Mutating a nanobody against a Catenibacterium helix-turn-helix protein

The surface this nanobody covered lay mostly near the C-terminus of its target, a helix-turn-helix domain-containing protein from Catenibacterium. It consisted of an exposed loop, the helical residues on either side and a patch near the start of the chain. No experiments stand behind what follows: structures and binding effects alike were computed.

Target sequence: MLTIKQIRVGADLTLKSASELCGCSIPTFQKWEEEPRKMELGAFSNLVDYYNKKNPTRQILYTDVEF

Starting nanobody: QVQLQESGGGLVQAGGSLRLSCAASGSSFSSRNFGWYRQAPGKQRELLASINRVGNTLYADSVKDRFTISRDNAKNTVYLQINSLKPEDTAVYYCNSGRPGLRDSGDDYWGQGTQVTVSS

Co-folded model of the target and the binder:
Amino acid sequence: MLTIKQIRVGADLTLKSASELCGCSIPTFQKWEEEPRKMELGAFSNLVDYYNKKNPTRQILYTDVEF
Amino acid sequence: QVQLQESGGGLVQAGGSLRLSCAASGSSFSSRNFGWYRQAPGKQRELLASINRVGNTLYADSVKDRFTISRDNAKNTVYLQINSLKPEDTAVYYCNSGRPGLRDSGDDYWGQGTQVTVSS
């Protein structure tokens, strides 16, 4: 199971670039890493899609993520 | 403990087609993601296509019009159909397998490669 932080780091994203990708503030993205069940679905979809493009032979499904 | 063996390469005229196969031995085929790479002499190995464990695919832009990746879980085999071949497609083609998630987990396997040579 992967955490939101592990997905961000595995996609080579900083908190700044991840927040830009997901359309939120840096503190909001940090909160989502701490409380993943609060993460907006659209933001989560963007993060996973970006991760899978960066890691094409290690692609994840939503069900691989720990909430 | 996954072993990967590529086959189906060979010499083909420009404009021709080949179907490459990657036979996987081991107990985890259905839980693994697969990719095809190639490497021409003096060049870096490049990703061509990948397929995840539910059949979703990604392609490099350079080949997405001509190459198709697929998998057959019953036969523990991954395929790469390569059409409209050009001399610049000449390379060793490699199958790769990883599990979903962290790329430095040490659970990443490569085959020995199969040579594809495209004559003019």

Residues are numbered sequentially along each chain, without an antibody numbering scheme. At the start, the nanobody's CDR1, CDR2 and framework met the target loop at Pro56, Thr57 and Gln59, with CDR2 extending to Leu61 and Asp64. CDR3 ran past target Arg58 toward Leu2 and Asp12. A script chose the mutations, and each mutant was built on and compared with the best design so far, the incumbent.

1. The predicted affinity conferred by G101L trailed that of the incumbent. Gly101, in CDR3, had hydrogen-bonded through its backbone to target Tyr51 and the backbone of Arg58. The mutant could not be placed reliably on the target, so its contacts were unknown. Glycine may suit this close approach because it is small and flexible.

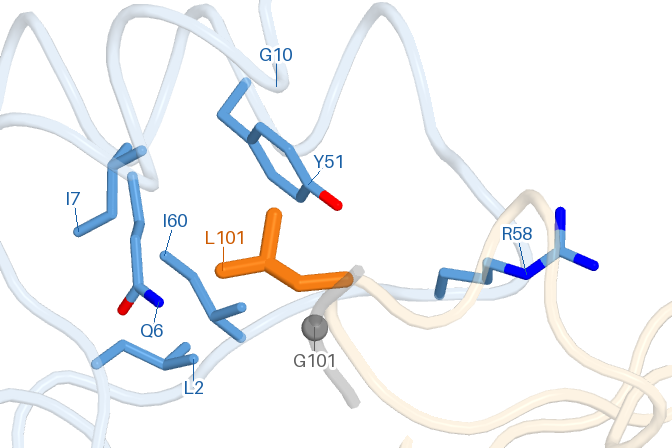
G101L near target Tyr51, Arg58 and Ile60, with the old side chain gray, the new one orange and target residues blue. The close-ups each come from a single predicted structure, whose polar contacts are dashed; the discussion ignores those that don't recur across predictions.

2. As a result of P100L/R103Y, predicted affinity decreased. In CDR3, Pro100 had rested against target Ile60, while Arg103 had formed a salt bridge with target Asp12 and hydrogen bonds to Asn55 and the Gly10 backbone. No dependable complex emerged. The mutant gave up both a rigid ring and a positive charge, and their effects could not be separated.

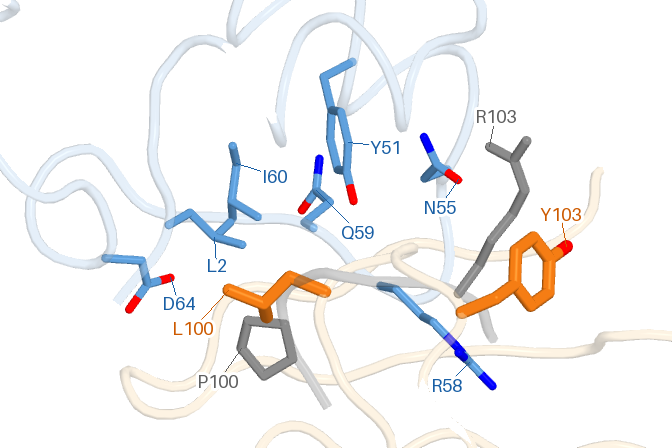
P100L/R103Y with target Asn55, Arg58 and Ile60.

3. N52G/L58I/G98A had the predicted consequence of strengthened binding. In CDR2, position 52 went from lying against target Gln59 to grazing it, while Ile58 kept leucine's contacts with target Pro56 and Gln59 and added Asn52. In CDR3, Gly98 had only brushed target Thr57, whereas Ala98 leaned on Arg58. Elsewhere, binder Asn33 gained a hydrogen bond to the target's Thr57 backbone, Ser50 settled against that threonine, and the backbone of binder Asn56 bonded to target Gln59. Binder Ser105 lost its bond to Arg58. The fit around the loop appeared closer, though no single mutation could be credited. This became the incumbent.

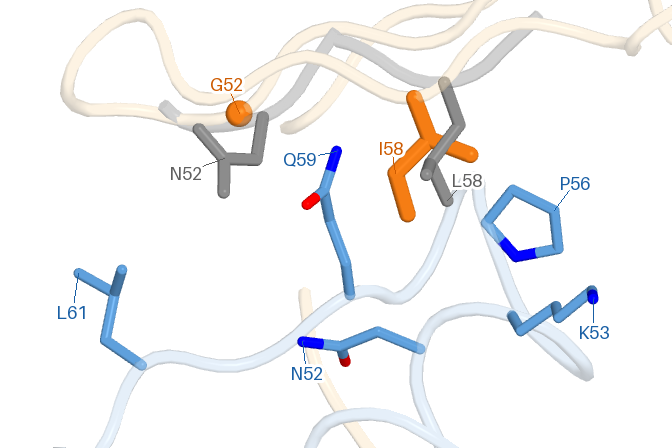
L58I and N52G beside target Asn52, Pro56 and Gln59.

4. The P100G/L102Q mutant was predicted to bind far less strongly than the incumbent. Pro100 by now only skimmed the target, while its CDR3 neighbor Leu102 lay against target Leu2 and Gln6 and made a backbone hydrogen bond to Arg58. The mutant's position was unresolved. Exchanging proline for glycine may have loosened CDR3, but glutamine's share was unknown.

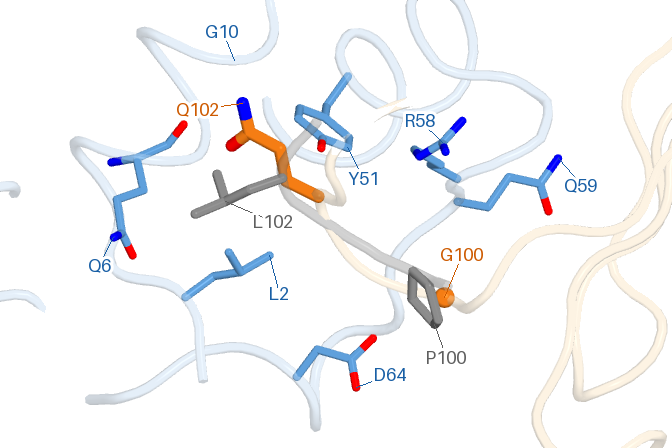
L102Q and P100G near target Leu2, Gln6 and Arg58.

5. With V54K/T57E/R103I, computed affinity fell far short of the incumbent's. In CDR2, Val54 had sat against target Leu61, and binder Thr57 had lightly touched Gln59. Arg103 still had its polar links to target Gly10, Asp12 and Asn55. No trustworthy binding arrangement was found. A charged lysine beside a hydrophobic leucine was one plausible cost among these changes.

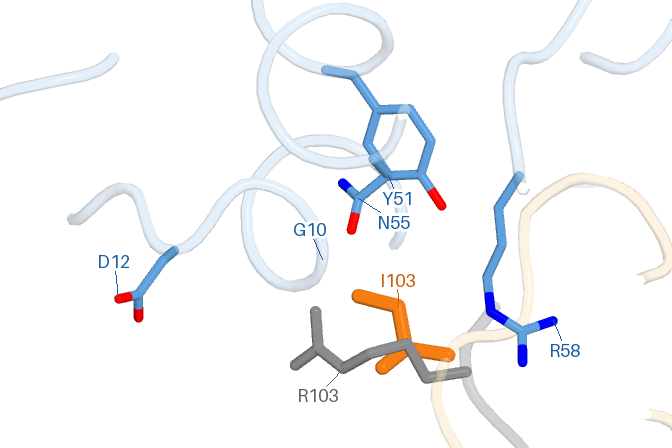
R103I near target Gly10, Asp12, Asn55 and Arg58.

6. V54M/A98L/G101K sharply decreased predicted affinity. The original residues had met target Leu61, Arg58 and the Tyr51/Arg58 pair, respectively. Every replacement was larger, and lysine also brought a positive charge near the target's arginine. Crowding or repulsion could have been responsible, but the modelled complex was too uncertain to say.

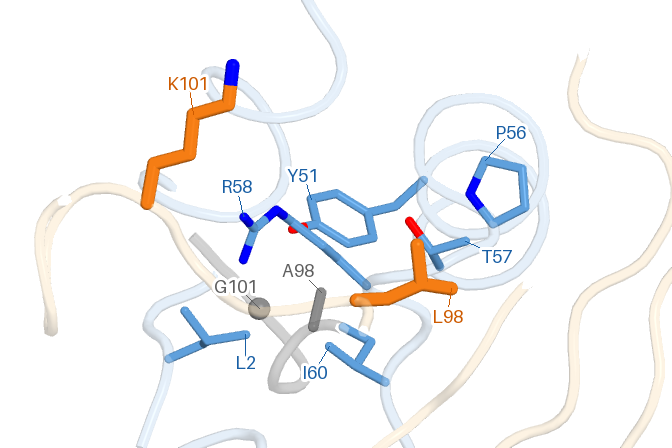
G101K and A98L laid onto the earlier design's pose, near target Tyr51, Thr57 and Arg58.

7. The computed consequence of P100N/G101L was greatly weakened binding. This pair removed the proline that skirted target Arg58 through Ile60, along with the glycine that bonded to Tyr51 and Arg58. The mutant had no convincing placement. Leucine at 101 had already fared poorly alone, and asparagine at 100 evidently offered no rescue.

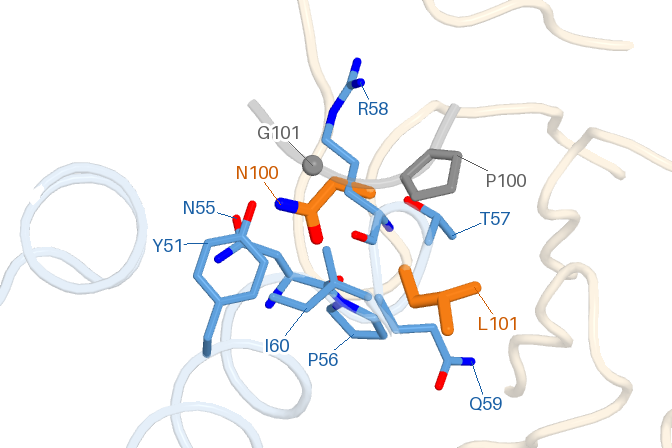
G101L and P100N laid onto the earlier design's pose, beside target Tyr51, Arg58 and Ile60.

8. In the predictions, I58R/P100S seemed to bind much less strongly than the incumbent. Binder Ile58 had nestled against target Asn52, Pro56 and Gln59, and arginine replaced that compact hydrocarbon with a long, charged chain. No reliable complex was obtained, and the simultaneous loss of Pro100 left the cause open.

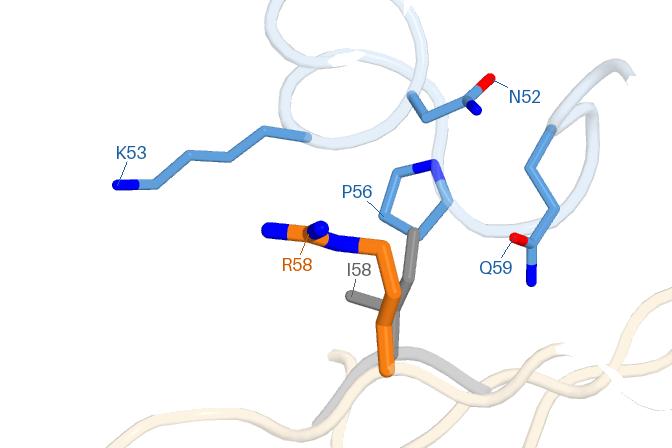
I58R laid onto the earlier design's pose, near target Asn52, Lys53, Pro56 and Gln59.

9. The predicted affinity conferred by L102S exceeded that of the incumbent. Serine kept the backbone hydrogen bond to target Arg58 but gave up leucine's contacts with Leu2 and Gln6. Hydrogen bonds also disappeared between binder Arg99 and target Arg58, binder Gly101 and target Tyr51, and binder Arg103 and target Asn55. These losses did not explain the gain, although a small polar residue may have let CDR3 settle more comfortably. L102S was carried forward.

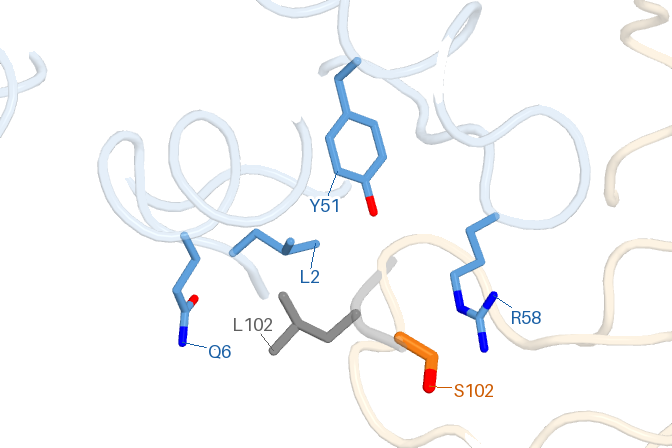
L102S with target Leu2, Gln6, Tyr51 and Arg58.

10. After N56Q, predicted affinity held about level. In CDR2, Asn56 had hydrogen-bonded to target Gln59 through both backbone and side chain. The longer glutamine kept the backbone bond and simply rested against Gln59, while binder Arg53 gained contact with target Leu61. The exchange appeared to be even, and the incumbent kept Asn56.

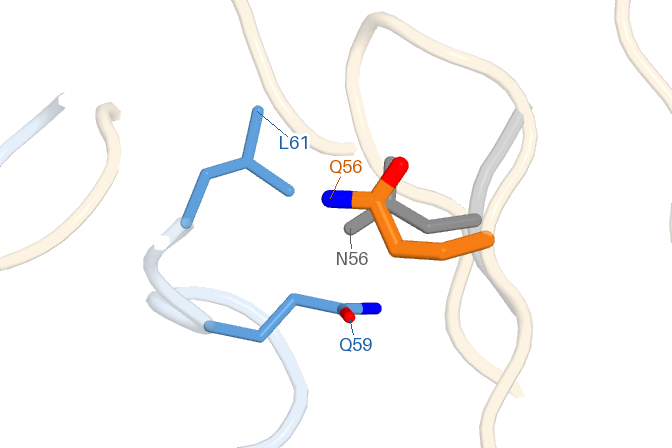
N56Q beside target Gln59 and Leu61.

11. For S97T/R103S, the modelled consequence was stronger binding. Neither serine nor threonine at CDR3 position 97 had a lasting contact with the target. Arg103, once salt-bridged to target Asp12, now merely grazed Gln6 and Val9, and serine made no persistent contact. The contacts offered no explanation for the improvement, but the arginine was evidently dispensable in this background. Both mutations joined the incumbent.

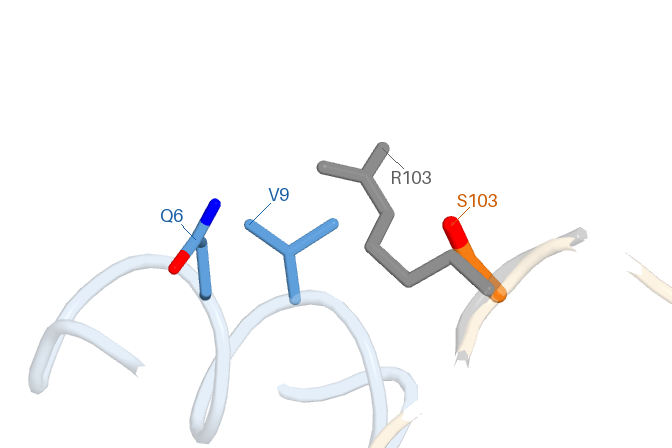
R103S near target Gln6 and Val9.

12. The G101V mutant was expected to bind far less strongly than the incumbent. Gly101 had still paired backbone to backbone with target Arg58, and with valine the complex could not be modelled with confidence. Valine branches right beside the main chain and may have resisted the shape that glycine adopted.

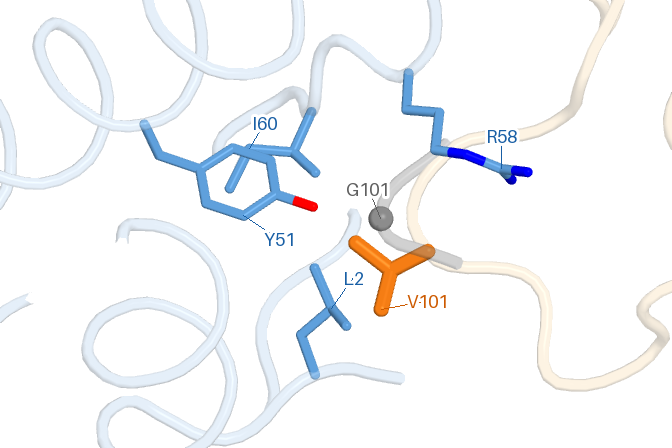
G101V among target Leu2, Tyr51, Arg58 and Ile60.

13. F34L/I51V/G101F gave a predicted affinity that trailed the incumbent's. Position 34, in CDR1, lost its faint contact with target Thr57, while position 51, in CDR2, continued to brush Gln59. Phe101 kept the backbone bond to target Arg58 and laid its ring against Leu2, Gln6, Tyr51 and Ile60. Binder Arg53 gained contact with Leu61, but Tyr37 lost its hydrogen bond to target Thr57 and Ala98 came away from Arg58. A large residue could therefore fit at 101, perhaps at the expense of the hold on the loop, though the other mutations may have contributed.

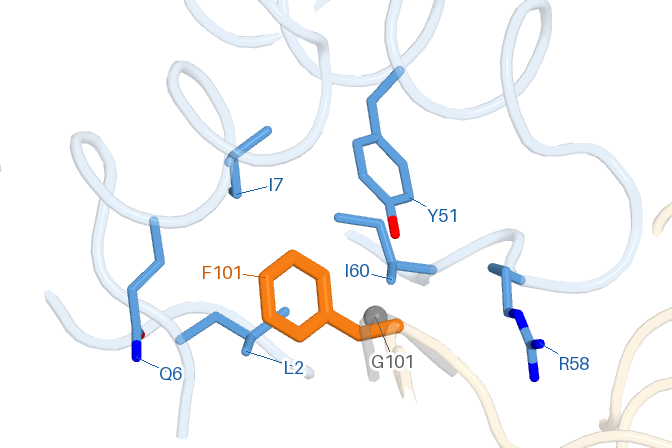
G101F with target Leu2, Gln6, Tyr51, Arg58 and Ile60.

14. As a result of N96A, predicted affinity increased. Asn96, at the base of CDR3, had hydrogen-bonded to target Thr57 in the starting design but by now only grazed it, as did alanine. Binder Ala98 gained contact with that threonine. Removing an underused polar group may have let the surfaces close up, and the mutant became the incumbent.

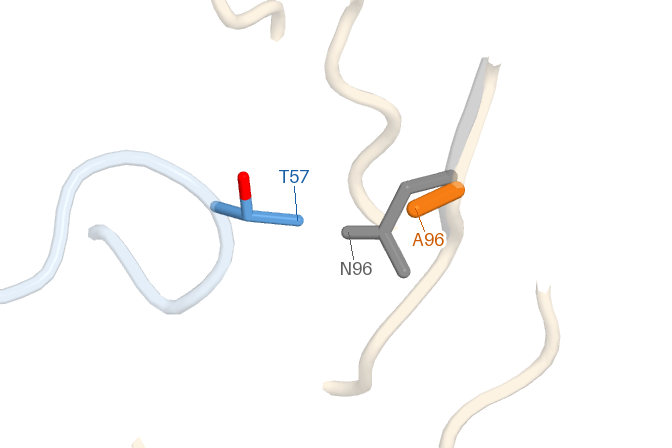
N96A beside target Thr57.

15. The predicted consequence of I58R, this time alone, was much weaker binding. The new arginine still met target Asn52 and Gln59, but it traded Pro56 for Lys53. Losing a nonpolar contact with the proline ring and approaching another positive charge were both plausible penalties. Isoleucine stayed.

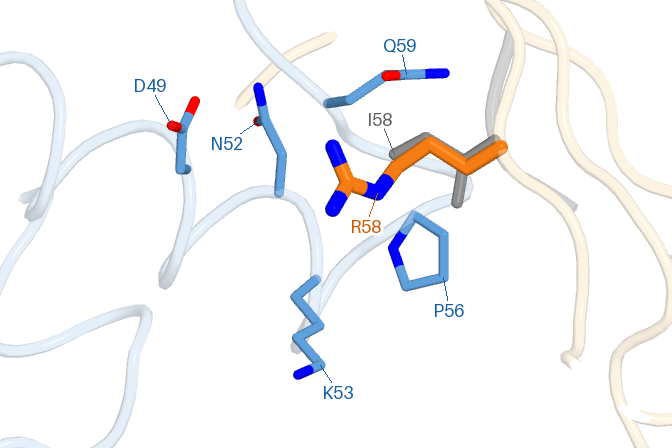
I58R with target Asn52, Lys53, Pro56 and Gln59.

16. S50N/R53V/A98V appeared, in the predictions, to bind far more weakly than the incumbent. In CDR2, Ser50 had hydrogen-bonded to target Gln59 and the Pro56 backbone, and Arg53 had formed a salt bridge with Asp64. Ala98 had fitted against target Thr57 and Arg58. The mutant found no dependable placement. Valine could not preserve the salt bridge, and the larger residues at 50 and 98 may have crowded the loop, but none was tested alone.

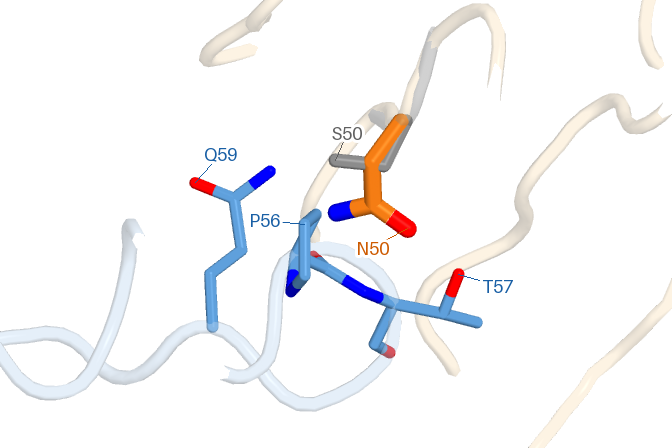
S50N laid onto the earlier design's pose, near target Pro56, Thr57 and Gln59.

The best design overall was mutant 14, which carried N52G/L58I/N96A/S97T/G98A/L102S/R103S. Its predicted binding was far better than that of the starting nanobody, and its interface was modelled with confidence.

Final nanobody: QVQLQESGGGLVQAGGSLRLSCAASGSSFSSRNFGWYRQAPGKQRELLASIGRVGNTIYADSVKDRFTISRDNAKNTVYLQINSLKPEDTAVYYCATARPGSSDSGDDYWGQGTQVTVSS

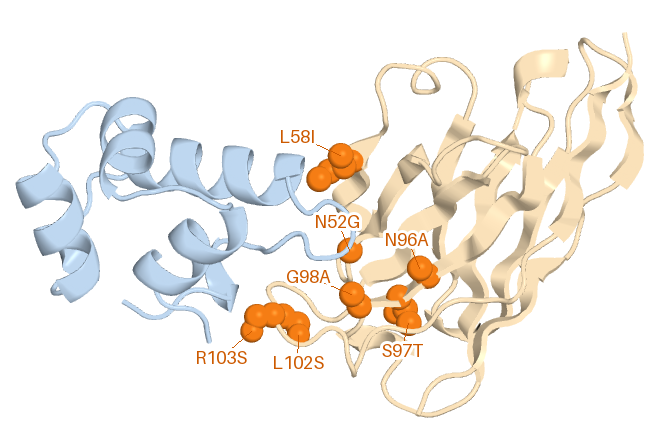
The final complex, with the target pale blue, the binder pale orange and side chains that differ from the start shown as orange spheres.

The predictions favored a close hold on the target loop from Pro56 to Gln59. Target Pro56 took nonpolar contact from binder Leu47 and Ile58, while target Thr57 and Gln59 drew hydrogen bonds from the polar side chains of binder Asn33, Tyr37, Ser50 and Asn56. Target Arg58 was held by the backbones of Gly101 and Ser102, the methyl group of Ala98 and a salt bridge from Asp108. Farther along, target Leu61 met hydrophobic Val54, and Asp64 paired with positively charged Arg53.

The favored binder also had small side chains at 52, 96, 98, 102 and 103, and did not need to reach target Leu2 or Asp12. The clearest changes to avoid were arginine at binder position 58 and leucine or valine in place of Gly101. Replacing Pro100 or enlarging Ala98 also looked unfavorable, although those mutations were only ever tried alongside others.